The target is a peptidylprolyl isomerase from a land plant (Embryophyta).

Target sequence: MGVEKQVIRPGNGPQPRPGQKVTVHCTGYGKNGDLSQKFWSTKDPGQQPFEFTIGKGSVIKGWDEGVLGMQLGEVARLRCSPDYAYGPSGFPAWGIQPNSVLDFEIEVLSAK

Starting nanobody (VHH), numbered sequentially along the chain: EVQLVESGGGLVQAGGSLRLSCVASGIDIEDSVIAWYRQPPGNERDWVATILGGLTFYADSVKGRFTVSRDNAKNTLYLQMNSLEPEDTATYYCWDYPNEIWGQGTLVTVSS

Backbone model:
């Protein structure tokens, strides 16, 4: 399974390389096992774009591997199998139950 | 290999404060998705708080009393616990979401 990508808007820049700091907008879906239910977004009031170092295993595998395949400026929906998301632990802060498939709509804003 | 080591637990009076530490190795705490969980005597582990990049999340039972923070230079996550109540008595654990690794725990006993 892993991560599957559906391009929403193609990018026009390079793909990130492992070790770069990547900044994204992200909207997550899959609350209570429902891929139509949002659990979190960087676009929510009081939120900001999210920055992480790609390819380091610091974030879930779906992000690490999925965003590596995305160009700067690209918007895509990443569907992550449970083992590429939060697995058996879930993520209580966002109401993500154990063994949830999650969708993330991600826009790559920068990579440096 | 990823390791998490908790410390700072002890006996404290109700209304008191305690700061727990979680020292990480094999990952960079700055980029990590790490949570504090607690296991009250005779009960299952309950989620307490999570840090994800620059974001912090708290269980309703601890909001306003507990604060997570980190010291990137020491690769350490902290849990500042204020206004402690007997119900906060538990073994406190760190959990690293991407690597699915628990620490060994540190015991907090809050006496009335």
């Amino acid at each position: 399974m892993g991560v599957e990508k559906q391009v929403i808007r193609p990018g026009n820049g390079p793909q990130p390389r492992p070790g770069q700091k990547v900044t994204v907008h992200c909207t997550g879906y899959g609350k209570n096992g429902d891929l139509s239910q949002k659990f979190w977004s960087t676009k929510d009031p009081g939120q900001q774009p999210f920055e992480f170092t790609i390819g380091k295993g610091s974030v879930i595998k779906g992000w690490d591997e999925g965003v590596l395949g995305m160009q700067l400026g690209e918007v895509a929906r990443l569907r992550c199998s449970p083992d590429y998301a939060y697995g058996p632990s879930g993520f209580p802060a966002w109401g993500i139950q154990p063994n949830s498939v999650l969708d993330f709509e991600i826009e790559v804003l920068s990579a440096k | 290999e990823v390791q998490l080591v908790e410390s700072g637990g002890g006996l404290v009076q109700a209304g008191g404060s305690l700061r727990l530490s979680c020292v990480a190795s094999g990952i960079d705490i700055e980029d990590s998705v790490i949570a504090w969980y607690r296991q009250p005597p005779g009960n299952e582990r309950d989620w307490v708080a999570t840090i994800l990049g620059g974001l912090t999340f708290y269980a309703d039972s601890v909001k306003g009393r507990f604060t997570v923070s980190r010291d990137n230079a020491k690769n350490t996550l902290y849990l500042q616990m204020n206004s402690l109540e007997p119900e906060d008595t538990a073994t406190y654990y760190c959990w690293d979401y991407p690597n699915e690794i628990w620490g060994q725990g540190t015991l907090v006993t809050v006496s009335s």

All structures here are predicted, and every effect comes from comparing modelled interfaces rather than from measurement.

The first variant swaps the binder's Leu52 to Pro in CDR2 and Tyr97 to Glu in CDR3, for a large predicted loss. In the parent sequence, Leu52 sits against the target's Phe50, Phe91 and Trp94, and Tyr97 against its Tyr86 and Phe91. The variant cannot be placed reliably. Proline constrains the backbone and glutamate brings charge to an aromatic surface, so either could be responsible.

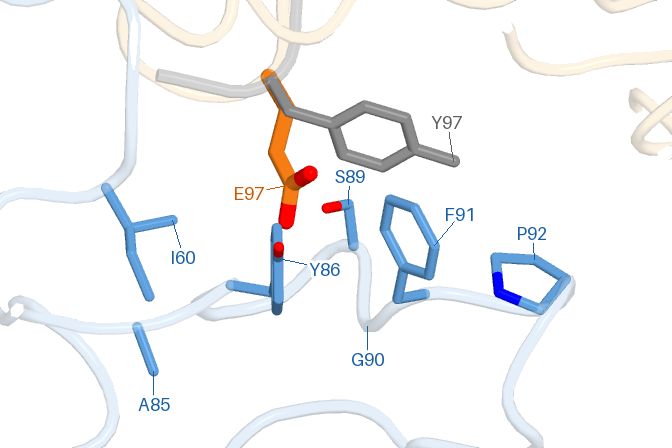
Tyr97 to Glu, overlaid on the parent pose near target Tyr86 and Phe91, with the old side chain gray, the new one orange and target residues blue. These views use one predicted model apiece and draw its polar contacts as dashes; the text follows the consensus of the predictions, so the two can differ.

Asp28 to Trp in CDR1, together with Gly53 to Trp in CDR2, is predicted to bind far more weakly. Asp28 only grazes the target's Lys56, and Gly53 its Phe50. The variant's pose is uncertain, but there may be no room for such large rings, or the loop may need glycine's flexibility.

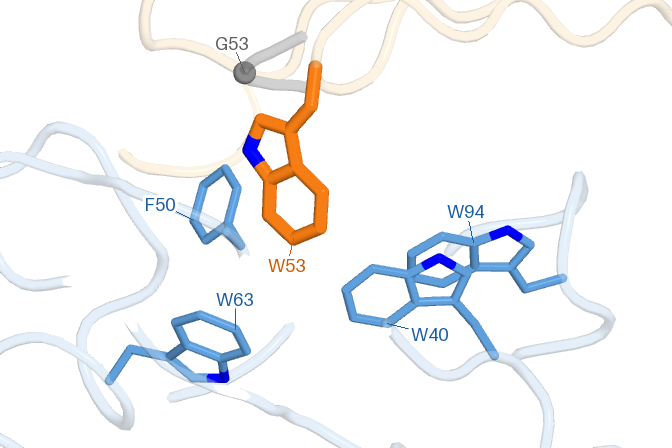
Gly53 to Trp, with target Trp40, Phe50, Trp63 and Trp94.

With Asp31 to Gln in CDR1 and Leu55 to Trp in CDR2, the predicted effect is negative. Asp31 makes a salt bridge to the target's Lys21 and a hydrogen bond to its Thr53, while Leu55 rests on target Trp40. No dependable pose emerges, so the lost charge cannot be separated from the added bulk.

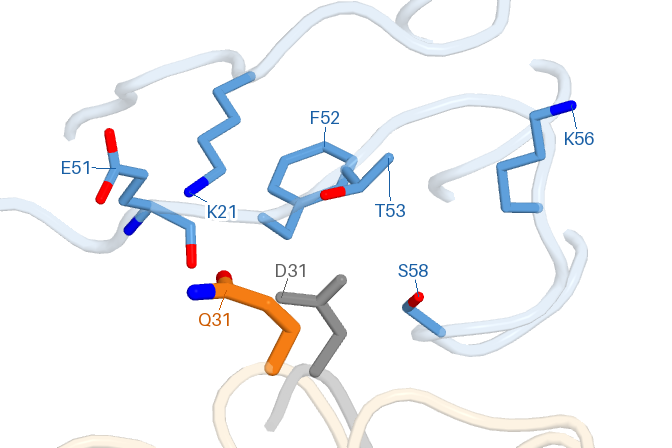
Asp31 to Gln, with target Lys21, Thr53 and Ser58.

Two CDR1 swaps, Asp28 to Tyr and Val33 to Tyr, give a predicted loss. Asp28 is peripheral, but Val33 lies against the target's Phe91, where a tyrosine might crowd the interface. That remains a guess, since the variant's placement is unresolved.

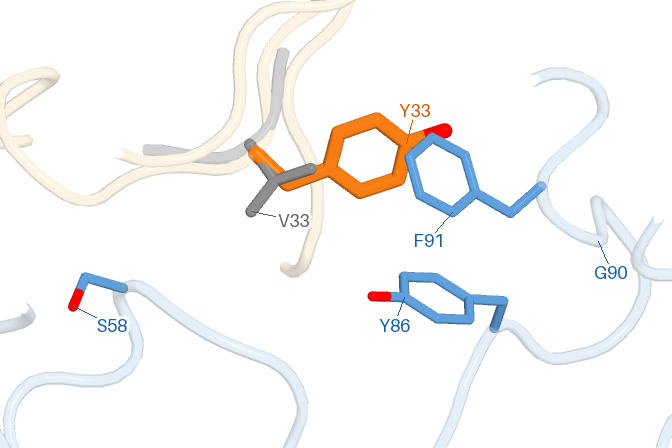
Val33 to Tyr, with target Tyr86, Gly90 and Phe91.

Leu52 to Ser, on its own, is predicted to bind more weakly. The complex is no longer well defined, and this time a single swap accounts for it. A small polar side chain presumably cannot cover the target's Phe50, Phe91 and Trp94 as leucine does.

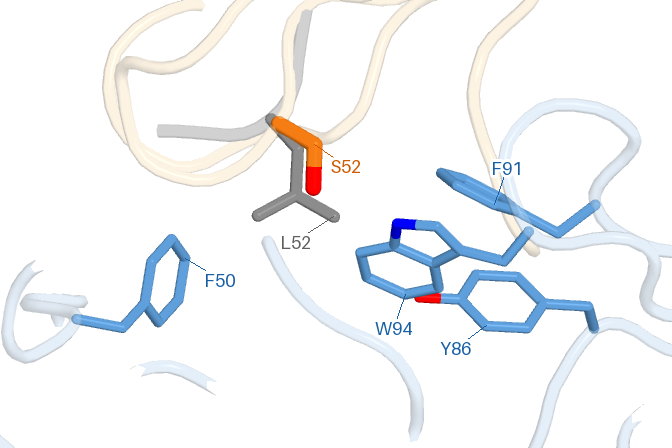
Leu52 to Ser, overlaid on the parent pose beside target Phe50, Phe91 and Trp94.

Pairing Leu55 to Ser with Pro98 to Lys in CDR3 has a strongly negative predicted effect. Leu55 covers the target's Trp40 in the parent sequence, and Pro98 meets its Ser58 and Val59. Both swaps put polar groups in place of nonpolar ones, a plausible cost, although the new contacts cannot be read with confidence.

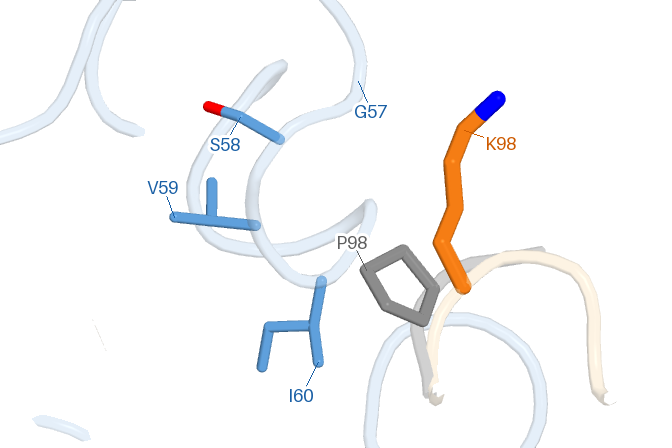
Pro98 to Lys, with target Gly57, Ser58, Val59 and Ile60.

For Asp31 to Thr alone, the result is a predicted loss. Threonine can form hydrogen bonds but cannot replace the salt bridge to target Lys21, and the pose becomes uncertain. Glutamine also removed this charge, so the acid seems useful in the starting interface.

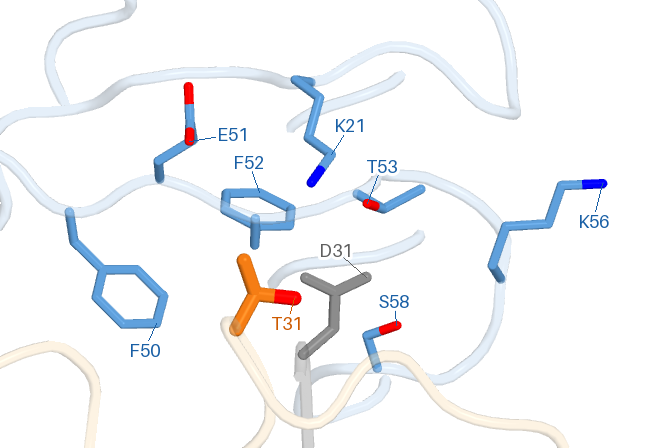
Asp31 to Thr, with target Lys21, Thr53 and Lys56.

Gly53 to Trp, now with Asn99 to Thr in CDR3, is predicted to bind much more weakly. Asn99 only brushes the target's Gly57, and the variant has no trustworthy pose. Both variants carrying Trp53 fare badly, which casts suspicion on bulk beside target Phe50, though neither isolates it.

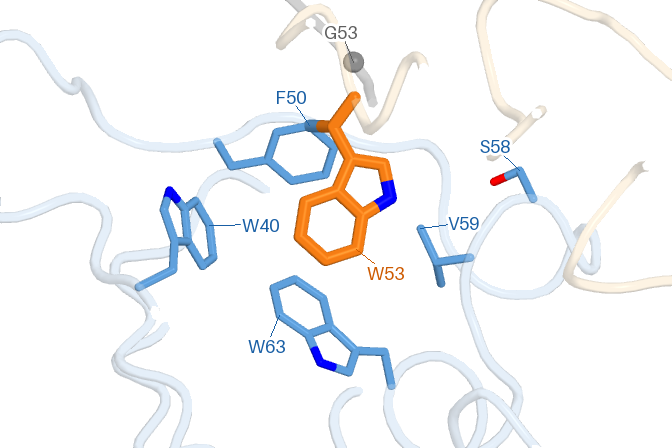
Gly53 to Trp, with target Trp40, Phe50 and Val59.

Tyr97 to Phe with Asn99 to Arg brings a large predicted loss. Phenylalanine keeps the ring that meets the target's Tyr86 and Phe91 but drops the hydroxyl, while arginine adds length and charge near its Gly57. The variant is not placed reliably, and the parent's contacts do not explain so large an effect.

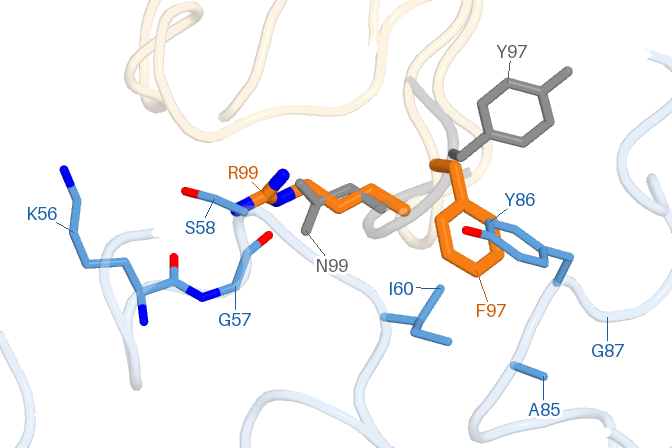
Tyr97 to Phe and Asn99 to Arg, overlaid on the parent pose near target Gly57, Ile60 and Tyr86.

Leu52 to Phe leaves predicted binding about the same. The new ring still meets the target's Phe50 and Trp94 but loses Phe91. Set beside the serine result, this suggests that the site wants a sizeable hydrophobic group and gains nothing from an aromatic one. Leucine stays.

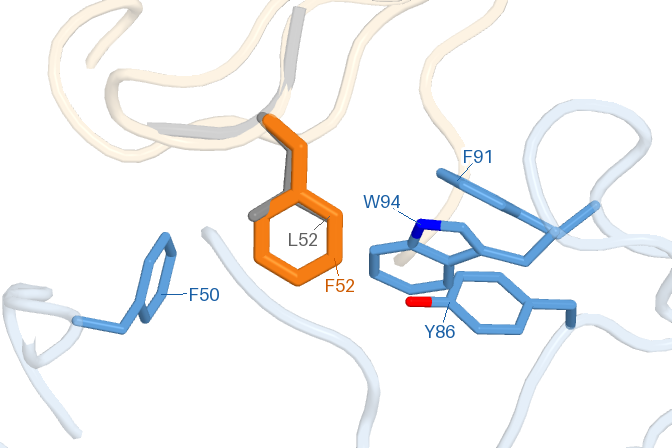
Leu52 to Phe, with target Phe50, Tyr86, Phe91 and Trp94.

Pro98 to Ile gives a predicted gain. Where proline touches the target's Ser58 and Val59, isoleucine lies against Val59 and Ile60. Its branched hydrocarbon probably matches this aliphatic stretch of loop better, and the variant becomes the parent sequence.

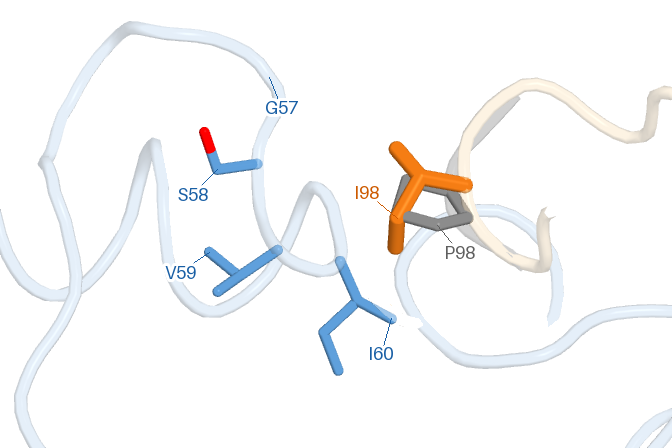
Pro98 to Ile, with target Ser58, Val59 and Ile60.

On that background, Tyr97 to Asp is predicted to bind far more weakly. The pose becomes unreliable once the ring against the target's Tyr86 and Phe91 is gone. A short carboxylate would cover little of that surface and be costly to bury.

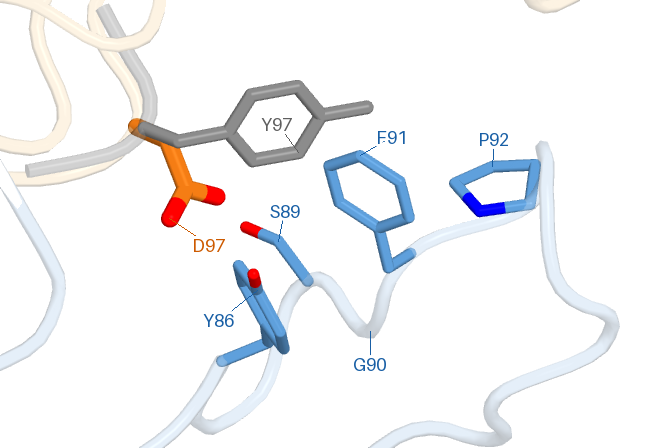
Tyr97 to Asp, with target Tyr86, Phe91 and Pro92.

For Tyr97 to Pro, the predicted effect is strongly negative. Here too the binder finds no settled position. Proline is uncharged, so charge cannot be the whole story at this site. More likely the target's Tyr86 and Phe91 need tyrosine's size and shape, and proline may also distort CDR3.

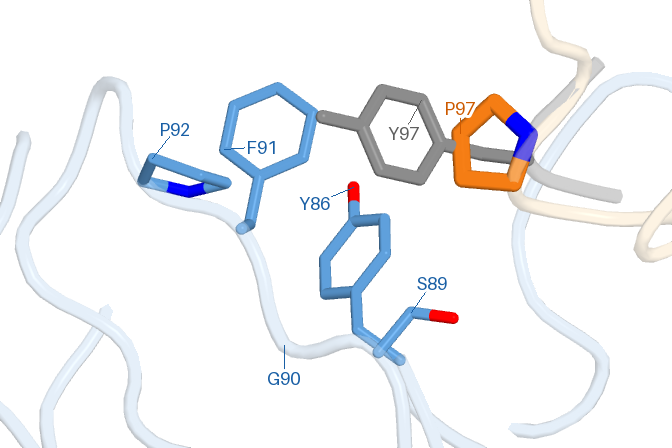
Tyr97 to Pro, with target Tyr86, Ser89 and Phe91.

Gly54 to Arg in CDR2, combined with Asn99 to Arg, is predicted to bind more tightly. Neither position has a persistent target contact in the parent sequence. Arg99 now donates a hydrogen bond to the backbone of target Gly57, Arg54 just reaches target Gln48, and the binder's Tyr97 gains contact with target Ser89. Arg99 looks the likelier contributor, but neither swap is tested alone, and both are carried forward. Its presence here also points to Phe97 as the trouble in the earlier pairing, although the background differs.

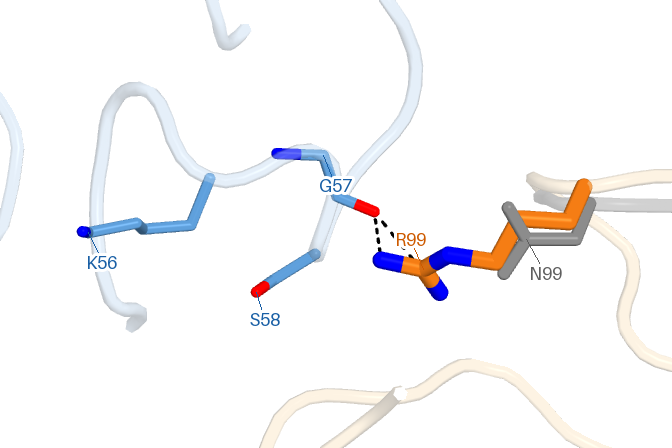
Asn99 to Arg, with target Lys56, Gly57 and Ser58.

Leu55 to Met is neutral for predicted binding. The flexible methionine keeps the contact with target Trp40 and extends to Phe50. Meanwhile, the binder's Glu30 loses its salt bridge to target Lys21, and Asp31 its hydrogen bond to target Thr53. These changes may cancel, and the parent sequence keeps leucine.

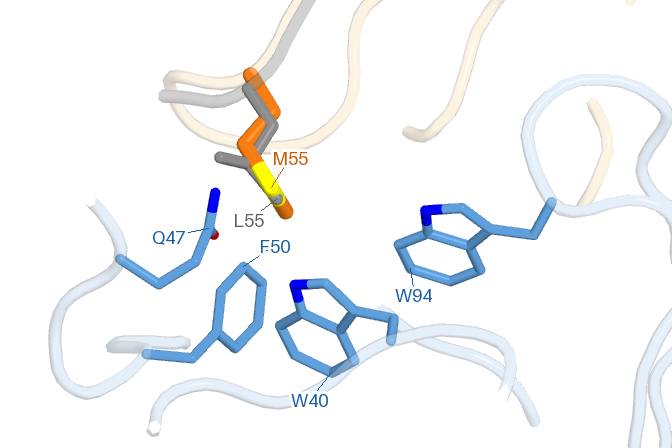
Leu55 to Met, with target Trp40, Gln47, Phe50 and Trp94.

With Ser32 to Ala in CDR1 and Glu100 to Arg in CDR3, the predicted effect is positive. Ser32 skims the target's Ser58, whereas alanine makes no lasting contact. Glu100 merely grazes target Pro88, but Arg100 forms a salt bridge with target Asp83 and hydrogen bonds to the backbone of Asp83 and Ala85. Reversing the charge near an acidic helix residue is the natural explanation, though Ala32 may contribute. The gain comes despite CDR1 giving up its Glu30 salt bridge to Lys21, its Asp31 hydrogen bond to Thr53 and its Val33 contact with Phe91. Both swaps join the parent sequence.

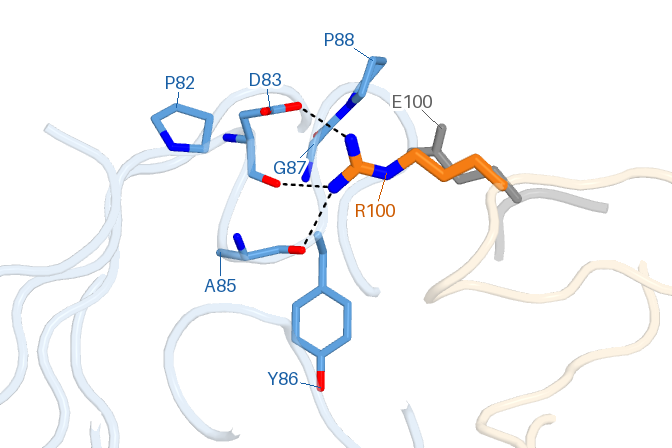
Glu100 to Arg, with target Asp83, Ala85 and Pro88.

Leu52 to Ile with Leu55 to Met makes little difference to predicted binding. Ile52 holds the target's Phe50 and Trp94 but lets go of Phe91, while Met55 adds Phe50 and Trp94 to its Trp40 contact. Elsewhere, the binder's Val33 regains Phe91, Tyr97 picks up Pro92, Ile98 shifts from Gly57 to Ser58, and Arg99 loses a hydrogen bond to the Lys56 backbone. The contacts seem to be redistributed without net benefit, and neither swap is kept.

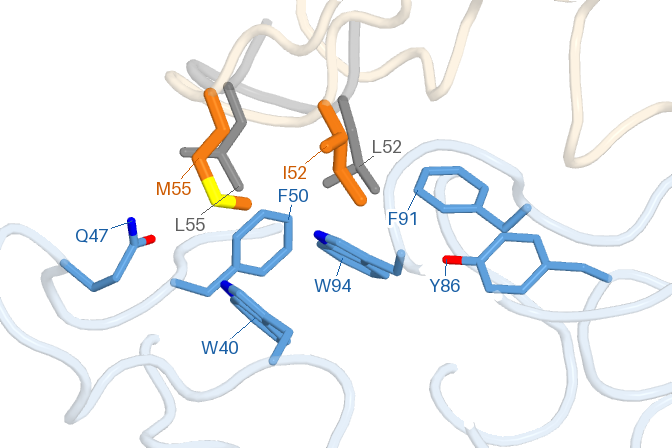
Leu52 to Ile and Leu55 to Met, with target Trp40, Phe50, Phe91 and Trp94.

The best design overall carries Ser32 to Ala, Gly54 to Arg, Pro98 to Ile, Asn99 to Arg and Glu100 to Arg. It is predicted to bind much more tightly than the starting nanobody, with a confidently modelled interface.

Final sequence: EVQLVESGGGLVQAGGSLRLSCVASGIDIEDAVIAWYRQPPGNERDWVATILGRLTFYADSVKGRFTVSRDNAKNTLYLQMNSLEPEDTATYYCWDYIRRIWGQGTLVTVSS

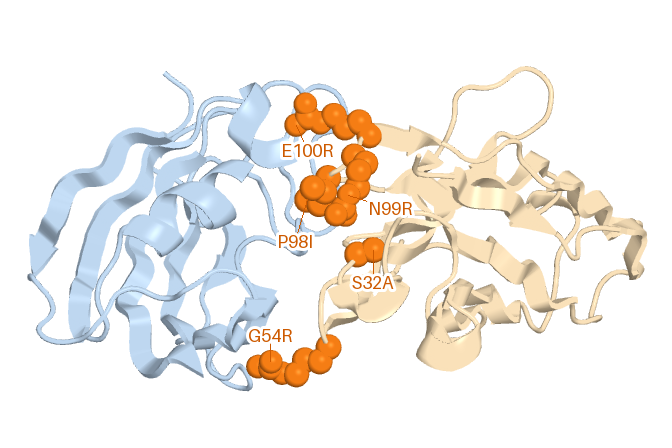
The final complex, with the target pale blue, the binder pale orange and side chains that differ from the start as orange spheres.

The predictions favor a binder that covers this target's aromatic surface. Tyrosine is preferred at binder position 97, against target Tyr86, Ser89 and Phe91. Position 52 needs a substantial hydrophobic side chain for target Phe50 and Trp94, and position 55 does equally well with leucine or methionine on target Trp40. The binder's Trp47, Thr50, Phe57 and Trp95 complete the contact with the target loop from Ser89 to Trp94, though they were never varied.

In CDR3, the models favor isoleucine at 98 for target Val59 and Ile60, arginine at 99 for the Lys56 and Gly57 backbone, and arginine at 100 for Asp83, with the caveat that each arginine arrived alongside another swap. Asp31 appears worth keeping, although it ends up against target Ser58 and its early salt bridge does not persist. The predictions argue against serine at 52 and aspartate or proline at 97. Less certainly, since the evidence comes from paired swaps, they also discourage other replacements of Tyr97, proline at 52, bulky rings at 28, 33, 53 and 55, serine at 55 and lysine at 98.